User: The target is the flagellar biosynthesis protein FlgN from the Bacteroidota/Chlorobiota group.

Target sequence: MSIPNLIELLLKQRENLKRLLDNARKKQKALVANNRELLDECIKDEQRLILAVQNAESGRLQVIKEINREQGFEENEFRLAKLTANLGEVLTNEAKEAIIKSERAIRIFIEEISHTNNQNMFLIQHSKQFIDTTLKAVFGANNKSILDRKV

Starting minibinder: NEVYALGFEDDEGNIIYILIVEDEDGNEDVATYRYPKDSPYARLGSQLLISFKLNKILYRILYDNDDDDLDDLDEEYYQMLRNFFKDTPPQ

Predicted complex (target, then binder):
């Protein structure tokens, strides 16, 4: 019951993170292309996927706590490496490999998402600078006020 | 240091950003920024806050909630957010 639920949550989290990476890359294309409609869609999907990641992580911590309680281990030891070592022969080799493989994939996806997200944050900052420059060109000291023309 | 960033809309439709830095002694440094709903900076600010939230969640998962590894990251992101909002032209 508890160990299969842990594996299912890890697989769900891996899929959440894969989708989040795909979305972060799509968001980057939208930022580069200044495509507002695509960007809005990516932001909406990003928020949904963030919630899914949070929910799967909360579930993972709860299931680990339940396994630790049932087995008499330290209840708040959430590290998967410690859990697998403590369980020992309770885990089949197949279950152990599934847990290790999923944890490795999750780490790789997180690193790739964080890298792409950092690039996106810099693109957002550059978009601010572009708006600042455009407003100076429109309302700057070198030209008469655009406000005079639009009134 | 722990860093929090919040965004919400007030009753008049303005977008409010609140940045909070809490030191180890529990002292808080709070910065608040207000933008009209139509401001292009409000839209970019919202995107930046979502990206910041994402990084914090991912790093908590990656480091198993080990706060020591997160403190330097939080400070870097706070400075980025503060500089973004502080330097925004008047609306």
């Amino acid at each position: 019951m508890s160990i299969p639920n842990l594996i299912e949550l890890l697989l769900k989290q891996r899929e959440n993170l894969k989708r989040l990476l795909d979305n972060a890359r799509k968001k980057q294309k939208a930022l580069v292309a200044n495509n507002r409609e695509l960007l809005d869609e990516c932001i909406k999907d990003e928020q949904r996927l963030i919630l899914a990641v949070q929910n799967a992580e909360s579930g993972r911590l709860q299931v680990i706590k339940e396994i630790n309680r049932e087995q008499g281990f330290e209840e708040n030891e959430f590290r998967l490496a410690k859990l697998t070592a403590n369980l020992g022969e309770v885990l089949t080799n197949e279950a152990k490999e599934a847990i290790i493989k999923s944890e490795r994939a999750i780490r790789i996806f997180i690193e790739e998402i964080s890298h792409t997200n950092n690039q996106n944050m810099f693109l957002i900052q550059h978009s601010k600078q572009f708006i600042d420059t455009t407003l100076k060109a429109v309302f700057g000291a070198n030209n008469k006020s655009i406000l005079d023309r639009k009134v | 240091n722990e860093v929090y960033a919040l965004g919400f809309e007030d009753d008049e439709g303005n977008i409010i950003y609140i940045l909070i830095v809490e030191d180890e002694d529990g002292n808080e440094d709070v910065a608040t920024y207000r933008y009209p709903k139509d401001s292009p900076y409000a839209r970019l600010g919202s995107q930046l806050l979502i990206s910041f939230k994402l990084n914090k969640i991912l790093y908590r998962i990656l480091y198993d909630n080990d706060d020591d590894d997160l403190d330097d990251l939080d400070e870097e992101y706070y400075q980025m957010l503060r500089n973004f909002f502080k330097d925004t032209p008047p609306q």

All structures and effects on binding here come from computational prediction, not measurement.

How would you classify phenylalanine in place of the binder's Asn55, with glutamate in place of Leu62: enhancing, neutral or detrimental?

Reply: Neutral, by prediction. Both sit on the binder's first helix. Asn55 hydrogen-bonds to the target's Asn117 and Asn118, whereas phenylalanine only grazes Asn117. Glu62 keeps leucine's contact with target Ile110, loses Arg107 and brings its negative charge near Glu111. These apparent costs seem tolerable, so the starting design remains the running best.

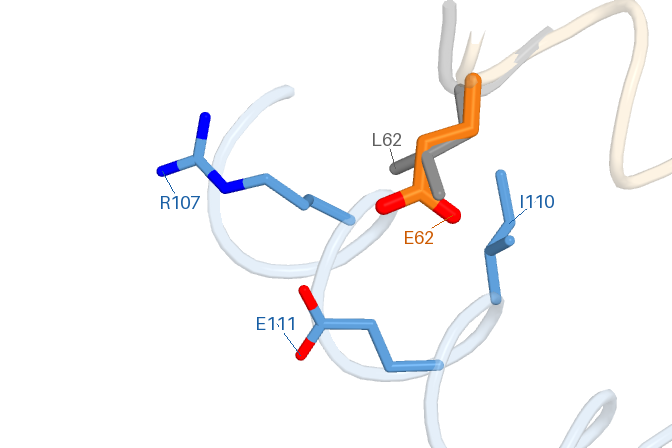
Glutamate in place of Leu62 near target Arg107, Ile110 and Glu111, with the old side chain gray, the new one orange and target residues blue. In every panel, a dashed line is a polar contact in that particular model; the text goes by what most predictions agree on, which may be fewer bonds.

User: Does alanine in place of Arg60, again with glutamate in place of Leu62, make the binder less effective?

Reply: No, it is predicted to be about equally effective. Position 60 has no lasting target contact with either side chain, and Glu62 again rests against target Ile110. Position 62 apparently does not need to be hydrophobic. Neither change is kept.

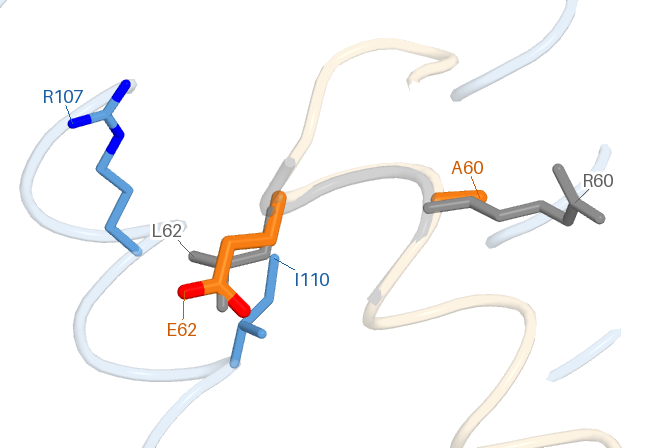
Alanine in place of Arg60 and glutamate in place of Leu62, with target Arg107 and Ile110.

User: Would alanine in place of Tyr41, with valine in place of Ser51, hurt binding?

Reply: Yes, it's predicted to hurt. Early in the first helix, Tyr41 lies against the target's Lys128, Ile131, Asp132 and Leu135, and hydrogen-bonds to Asp132. Alanine keeps none of this. Valine still touches target Asn117 and Met121, but serine's hydrogen bonds to Asn117 disappear, as does the bond from binder Asn55 to target Asn118. Either change could be responsible, and both are dropped.

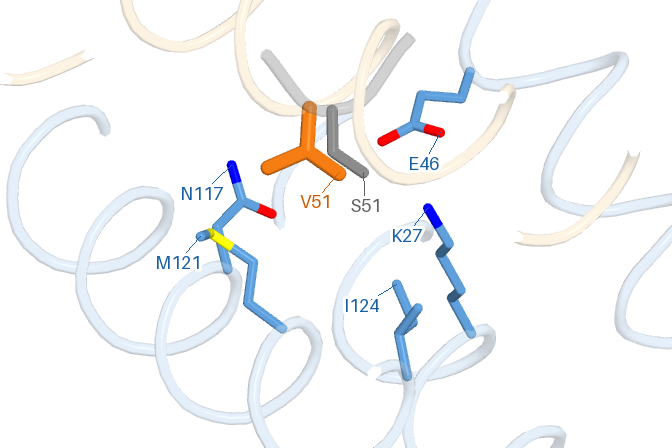
Valine in place of Ser51, with target residues including Asn117 and Met121.

User: How would you classify asparagine in place of Tyr41, with tyrosine in place of Asp87?

Reply: Detrimental, in the prediction. The binder shifts, and Asn41 meets target Phe130 and Thr133 instead of tyrosine's partners. On the second helix, Tyr87 touches target Leu135, while Asp87's backbone hydrogen bond to Lys128 is gone. Binder Leu44 also leaves target Ser127 and Lys128. Both variants lacking Tyr41 fare worse, suggesting that its ring helps seat the binder, though neither isolates it. The starting design stays.

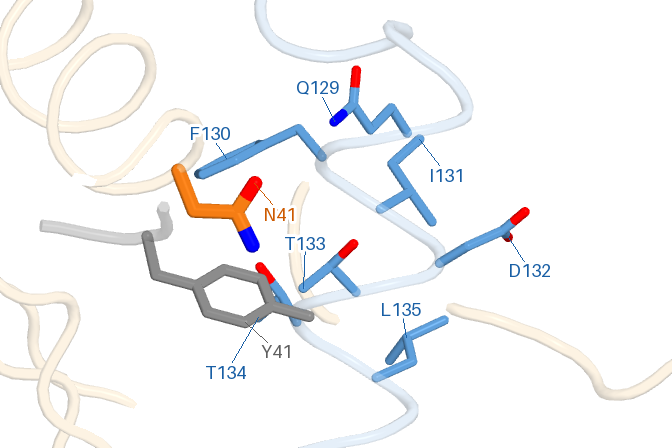
Asparagine in place of Tyr41, with target residues including Phe130, Asp132, Thr133 and Leu135.

User: Does leucine in place of Ile57 make the binder less effective?

Reply: No, predicted binding is about the same. On the first helix, isoleucine touches target Gln54, and leucine reaches Val53 as well, with a shift in the binder's placement. Rearranging this hydrophobic side chain seems to bring little by itself, so the running best is unchanged.

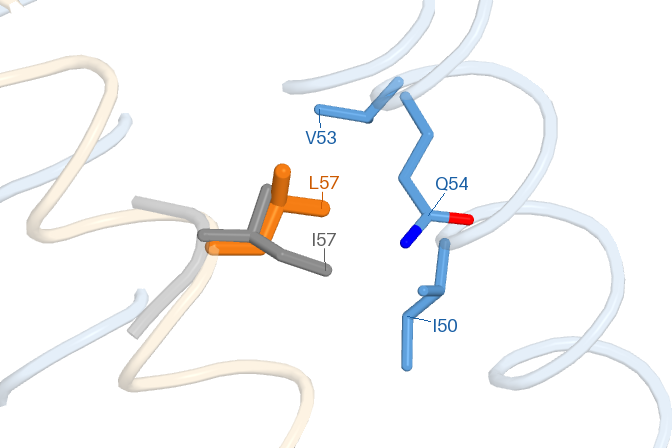
Leucine in place of Ile57, with target Ile50, Val53 and Gln54.

User: Would alanine in place of Leu58 hurt binding?

Reply: No, likely no real effect. Leu58 sits against target Ile110 and Ile113, and alanine retains only Ile110. However, binder Leu54 picks up Ile113 and binder Phe52 reaches target Met121, which may compensate for the smaller side chain. The change is not carried forward.

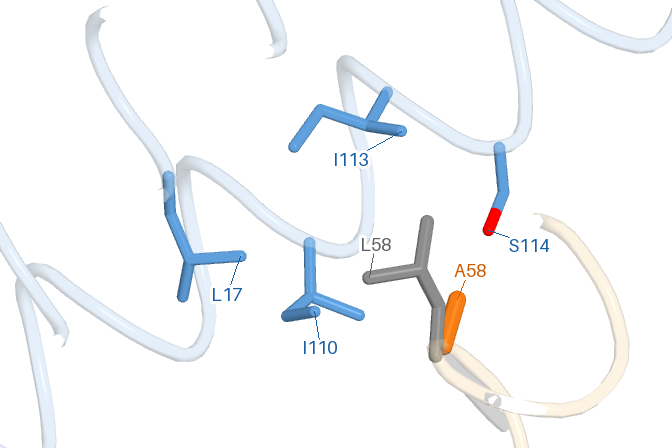
Alanine in place of Leu58, with target Leu17, Ile110, Ile113 and Ser114.

User: Is phenylalanine in place of Leu54, with tyrosine in place of Phe84, enhancing, neutral or detrimental?

Reply: Strongly detrimental, by prediction, and no reliable bound arrangement emerges. Leu54 normally nestles among the target's Leu20, Ile50 and Asn117, where a rigid ring may be too bulky. Phe84, on the second helix, lies against target Lys128, and tyrosine adds a hydroxyl that might not fit. Without a dependable structure these are only guesses. Both changes are discarded.

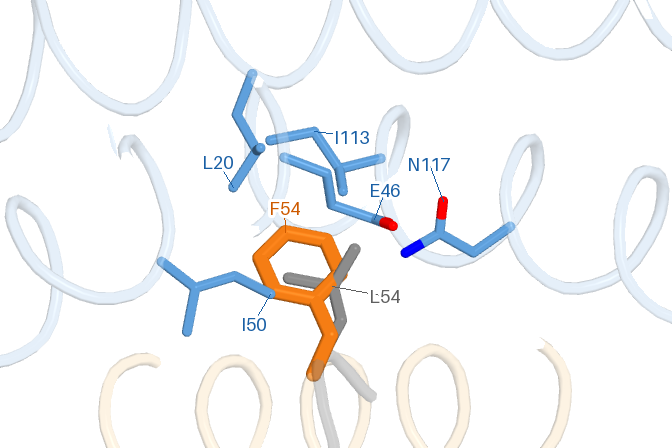
Phenylalanine in place of Leu54, with target residues including Leu20, Ile50 and Asn117.

User: Does proline in place of Ile61, with tyrosine in place of Asp87, make the binder less effective?

Reply: Yes, far less effective in the prediction, which again cannot place the binder with confidence. Ile61 contacts target Glu57 and Ile110. Proline lacks the backbone hydrogen that a helix needs and could distort this end of the first helix. Tyr87 also appeared in an earlier weaker variant, so proline cannot take all the blame. The starting design still leads.

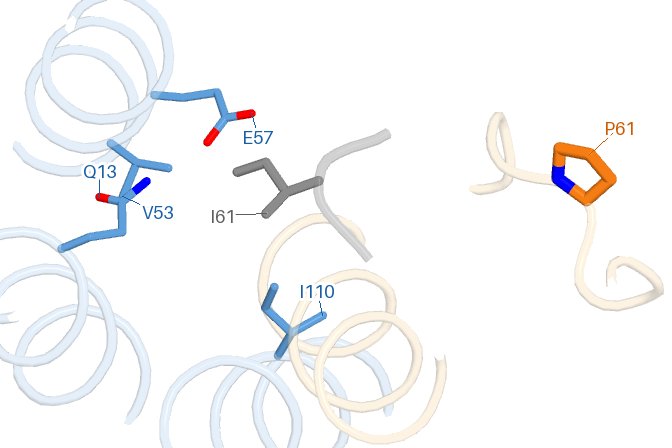
Proline in place of Ile61, overlaid on the earlier design's pose, with target Gln13, Val53, Glu57 and Ile110.

User: Would alanine in place of Gln47, with leucine in place of Ile57, hurt binding?

Reply: No, it should actually help. Gln47, on the first helix, lies against the target's hydrophobic Leu39, Ile43 and Ile124. Alanine keeps the last two and gains a backbone hydrogen bond to target Lys27. Leu57 now touches target Ile50 as well as Val53 and Gln54. Since leucine alone was neutral, the gain probably depends on alanine, perhaps because a small nonpolar side chain lets the helix settle better. This variant becomes the running best.

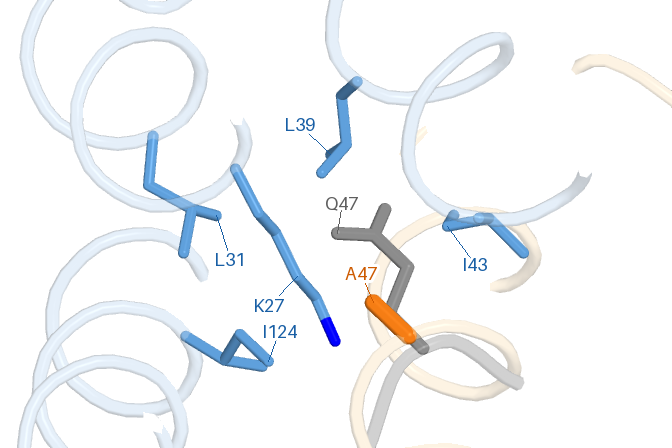
Alanine in place of Gln47, with target Lys27, Leu31, Leu39, Ile43 and Ile124.

User: On that background, how would you classify histidine in place of Leu44, with methionine in place of Phe84?

Reply: Strongly detrimental, as modelled. Leu44 fits against target Ile124, Ser127 and Lys128, but the more polar histidine meets Phe130 instead as the binder shifts. Met84 touches target Gln125 and loses phenylalanine's hold on Lys128. The bond from binder Ala47 to target Lys27 also disappears. Disturbing two residues around Lys128 may unseat this region, though their shares are unclear. Neither change is kept.

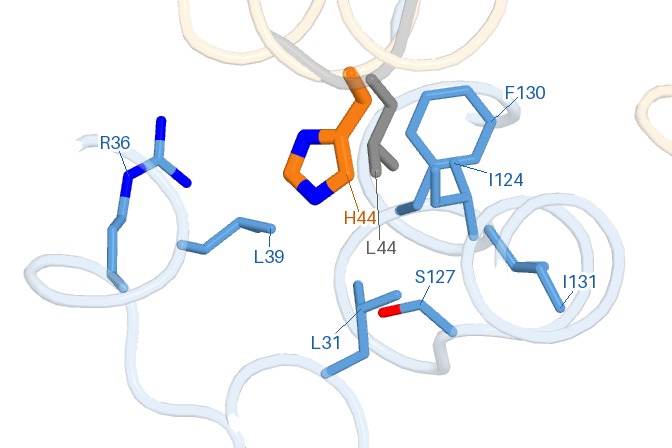
Histidine in place of Leu44, with target residues including Ile124, Ser127 and Phe130.

User: Does phenylalanine in place of Gly7 make the binder less effective?

Reply: No, it is predicted to be more effective. Gly7, on the binder's first strand, has no stable target contact, and the ring just brushes target Gln47. So light a touch hardly explains the gain. Phenylalanine suits strands better than glycine and might steady the binder's fold. It joins the running best.

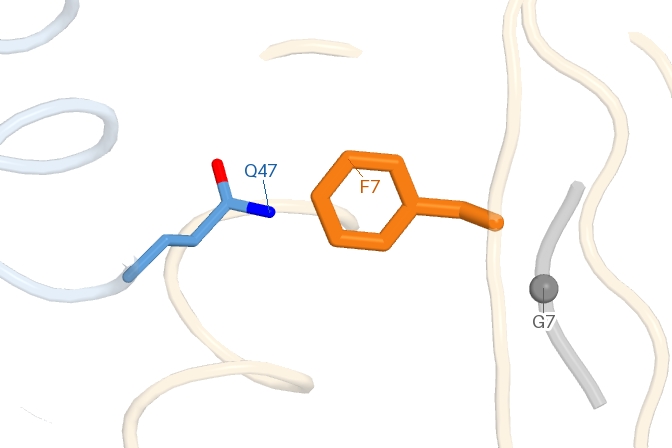
Phenylalanine in place of Gly7, with target Gln47.

User: Would methionine in place of Leu58, with glutamate in place of Met80, hurt binding?

Reply: No, it's expected to help. The longer, flexible Met58 keeps target Ile110 and Ile113 and also reaches Leu17. On the second helix, Glu80 gives up methionine's contact with target Met121 and only skims Gln125. Fuller hydrophobic packing at 58 is a plausible explanation, but alanine was tolerated there and neither change is tested alone. Both enter the running best.

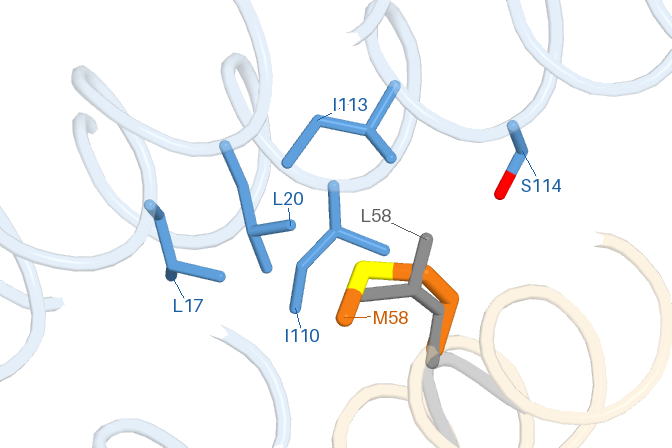
Methionine in place of Leu58, with target residues including Leu17, Ile110 and Ile113.

User: How would you classify threonine in place of the binder's Ile50, with serine in place of Thr88?

Reply: Neutral, by prediction. Binder Ile50, on the first helix, rests against target Glu46 and Gln47. Threonine keeps Gln47 and hydrogen-bonds to target Lys27 and Glu46. In a loop, Ser88 loses threonine's faint contact with target Lys128, which binder Leu44 also leaves. The new bonds may merely offset lost packing, and the running best stands.

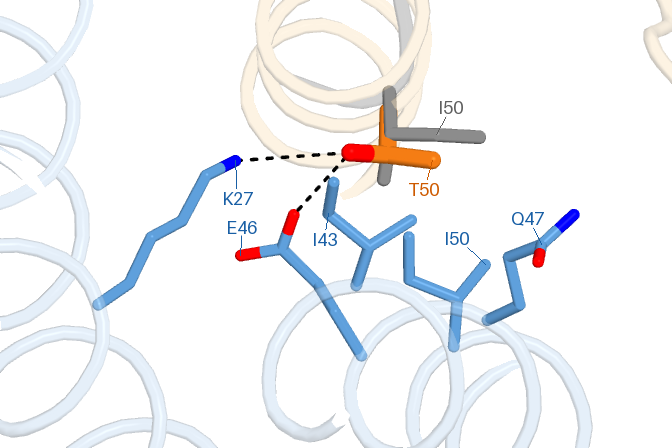
Threonine in place of binder Ile50, with target residues including Lys27, Glu46 and Gln47.

User: Does aspartate in place of Glu12, with asparagine in place of Asp87, make the binder less effective?

Reply: No, it should be about equally effective. Loop position 12 makes no persistent target contact either way. Asp87 now only grazes target Lys128, and asparagine grazes Lys128 and Asp132, so the charge at this edge appears dispensable. Neither change is adopted.

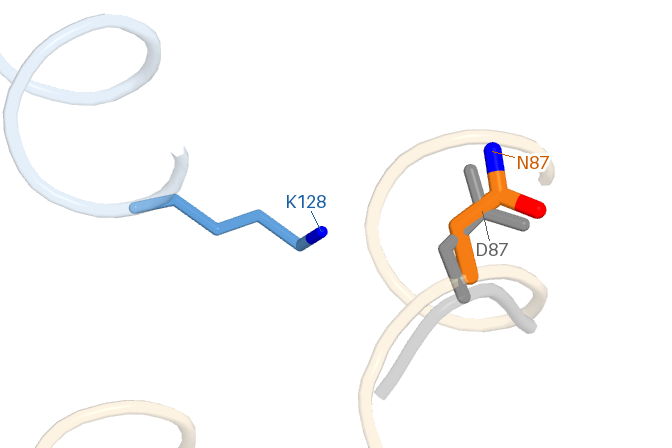
Asparagine in place of Asp87, with target Lys128.

User: Would tyrosine in place of both Pro36 and Asp38 hurt binding?

Reply: Yes, it's predicted to hurt. Position 36, on the third strand, has no steady target contact before or after, and loop position 38 only brushes target Arg36 in both cases. The contacts do not explain the loss. Proline and aspartate may help shape the turn into the first helix, so their replacement could act indirectly. Both changes are rejected.

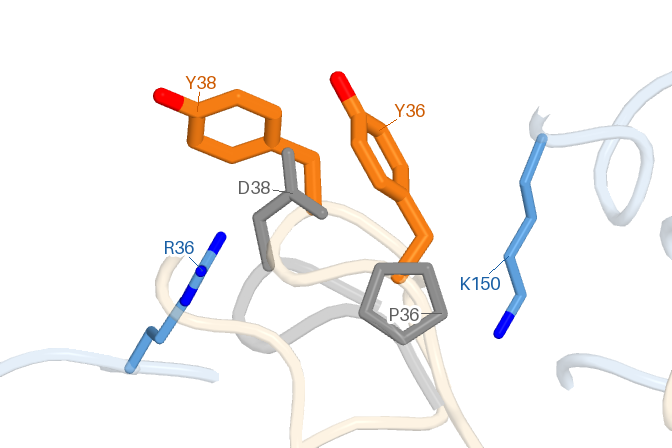
Tyrosine in place of Pro36 and Asp38, with target Arg36 and Lys150.

User: Which design is best overall, and what does this target want from a binder?

Reply: The best carries Phe7, Ala47, Leu57, Met58 and Glu80. Its interface is modelled with confidence, and its predicted binding is far better than the starting design's.

Final sequence: NEVYALFFEDDEGNIIYILIVEDEDGNEDVATYRYPKDSPYARLGSALLISFKLNKLMYRILYDNDDDDLDDLDEEYYQELRNFFKDTPPQ

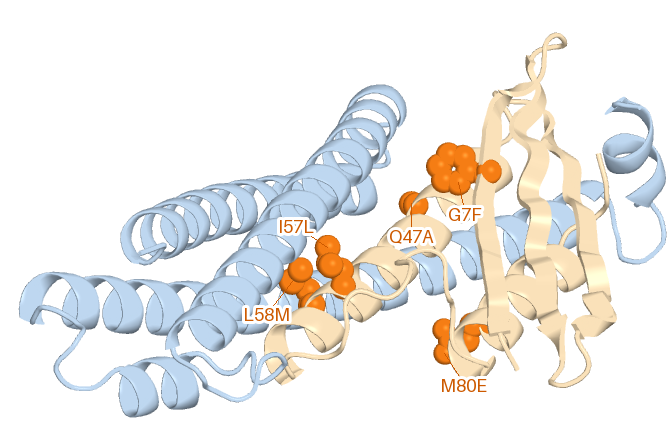
The final complex, with the target pale blue, the binder pale orange and side chains that differ from the start as orange spheres.

The predictions favor a long binder helix laid against the target's helices, with hydrophobic side chains of well-matched size. At one end, aromatic Tyr41 covers target Ile131 and Leu135 and bonds to Asp132, while Leu44 and Phe84 meet target Lys128. In the middle, small Ala47 faces target Ile43 and Ile124, and Ser51 hydrogen-bonds to target Lys27 and Asn117. Farther along, Leu54, Leu57, Met58 and Ile61 cover the patch formed by target Leu17, Leu20, Ile50, Val53, Ile110 and Ile113. Phenylalanine is also preferred to glycine at binder position 7.

Binder positions 12, 50, 55, 60 and 62 appear tolerant of the changes tried. The predictions argue against replacing Tyr41, Leu44, Ser51 or Phe84, enlarging Leu54, putting proline at 61, or adding tyrosine at 36, 38 or 87. Each of these warnings comes from paired changes, so the individual causes remain uncertain.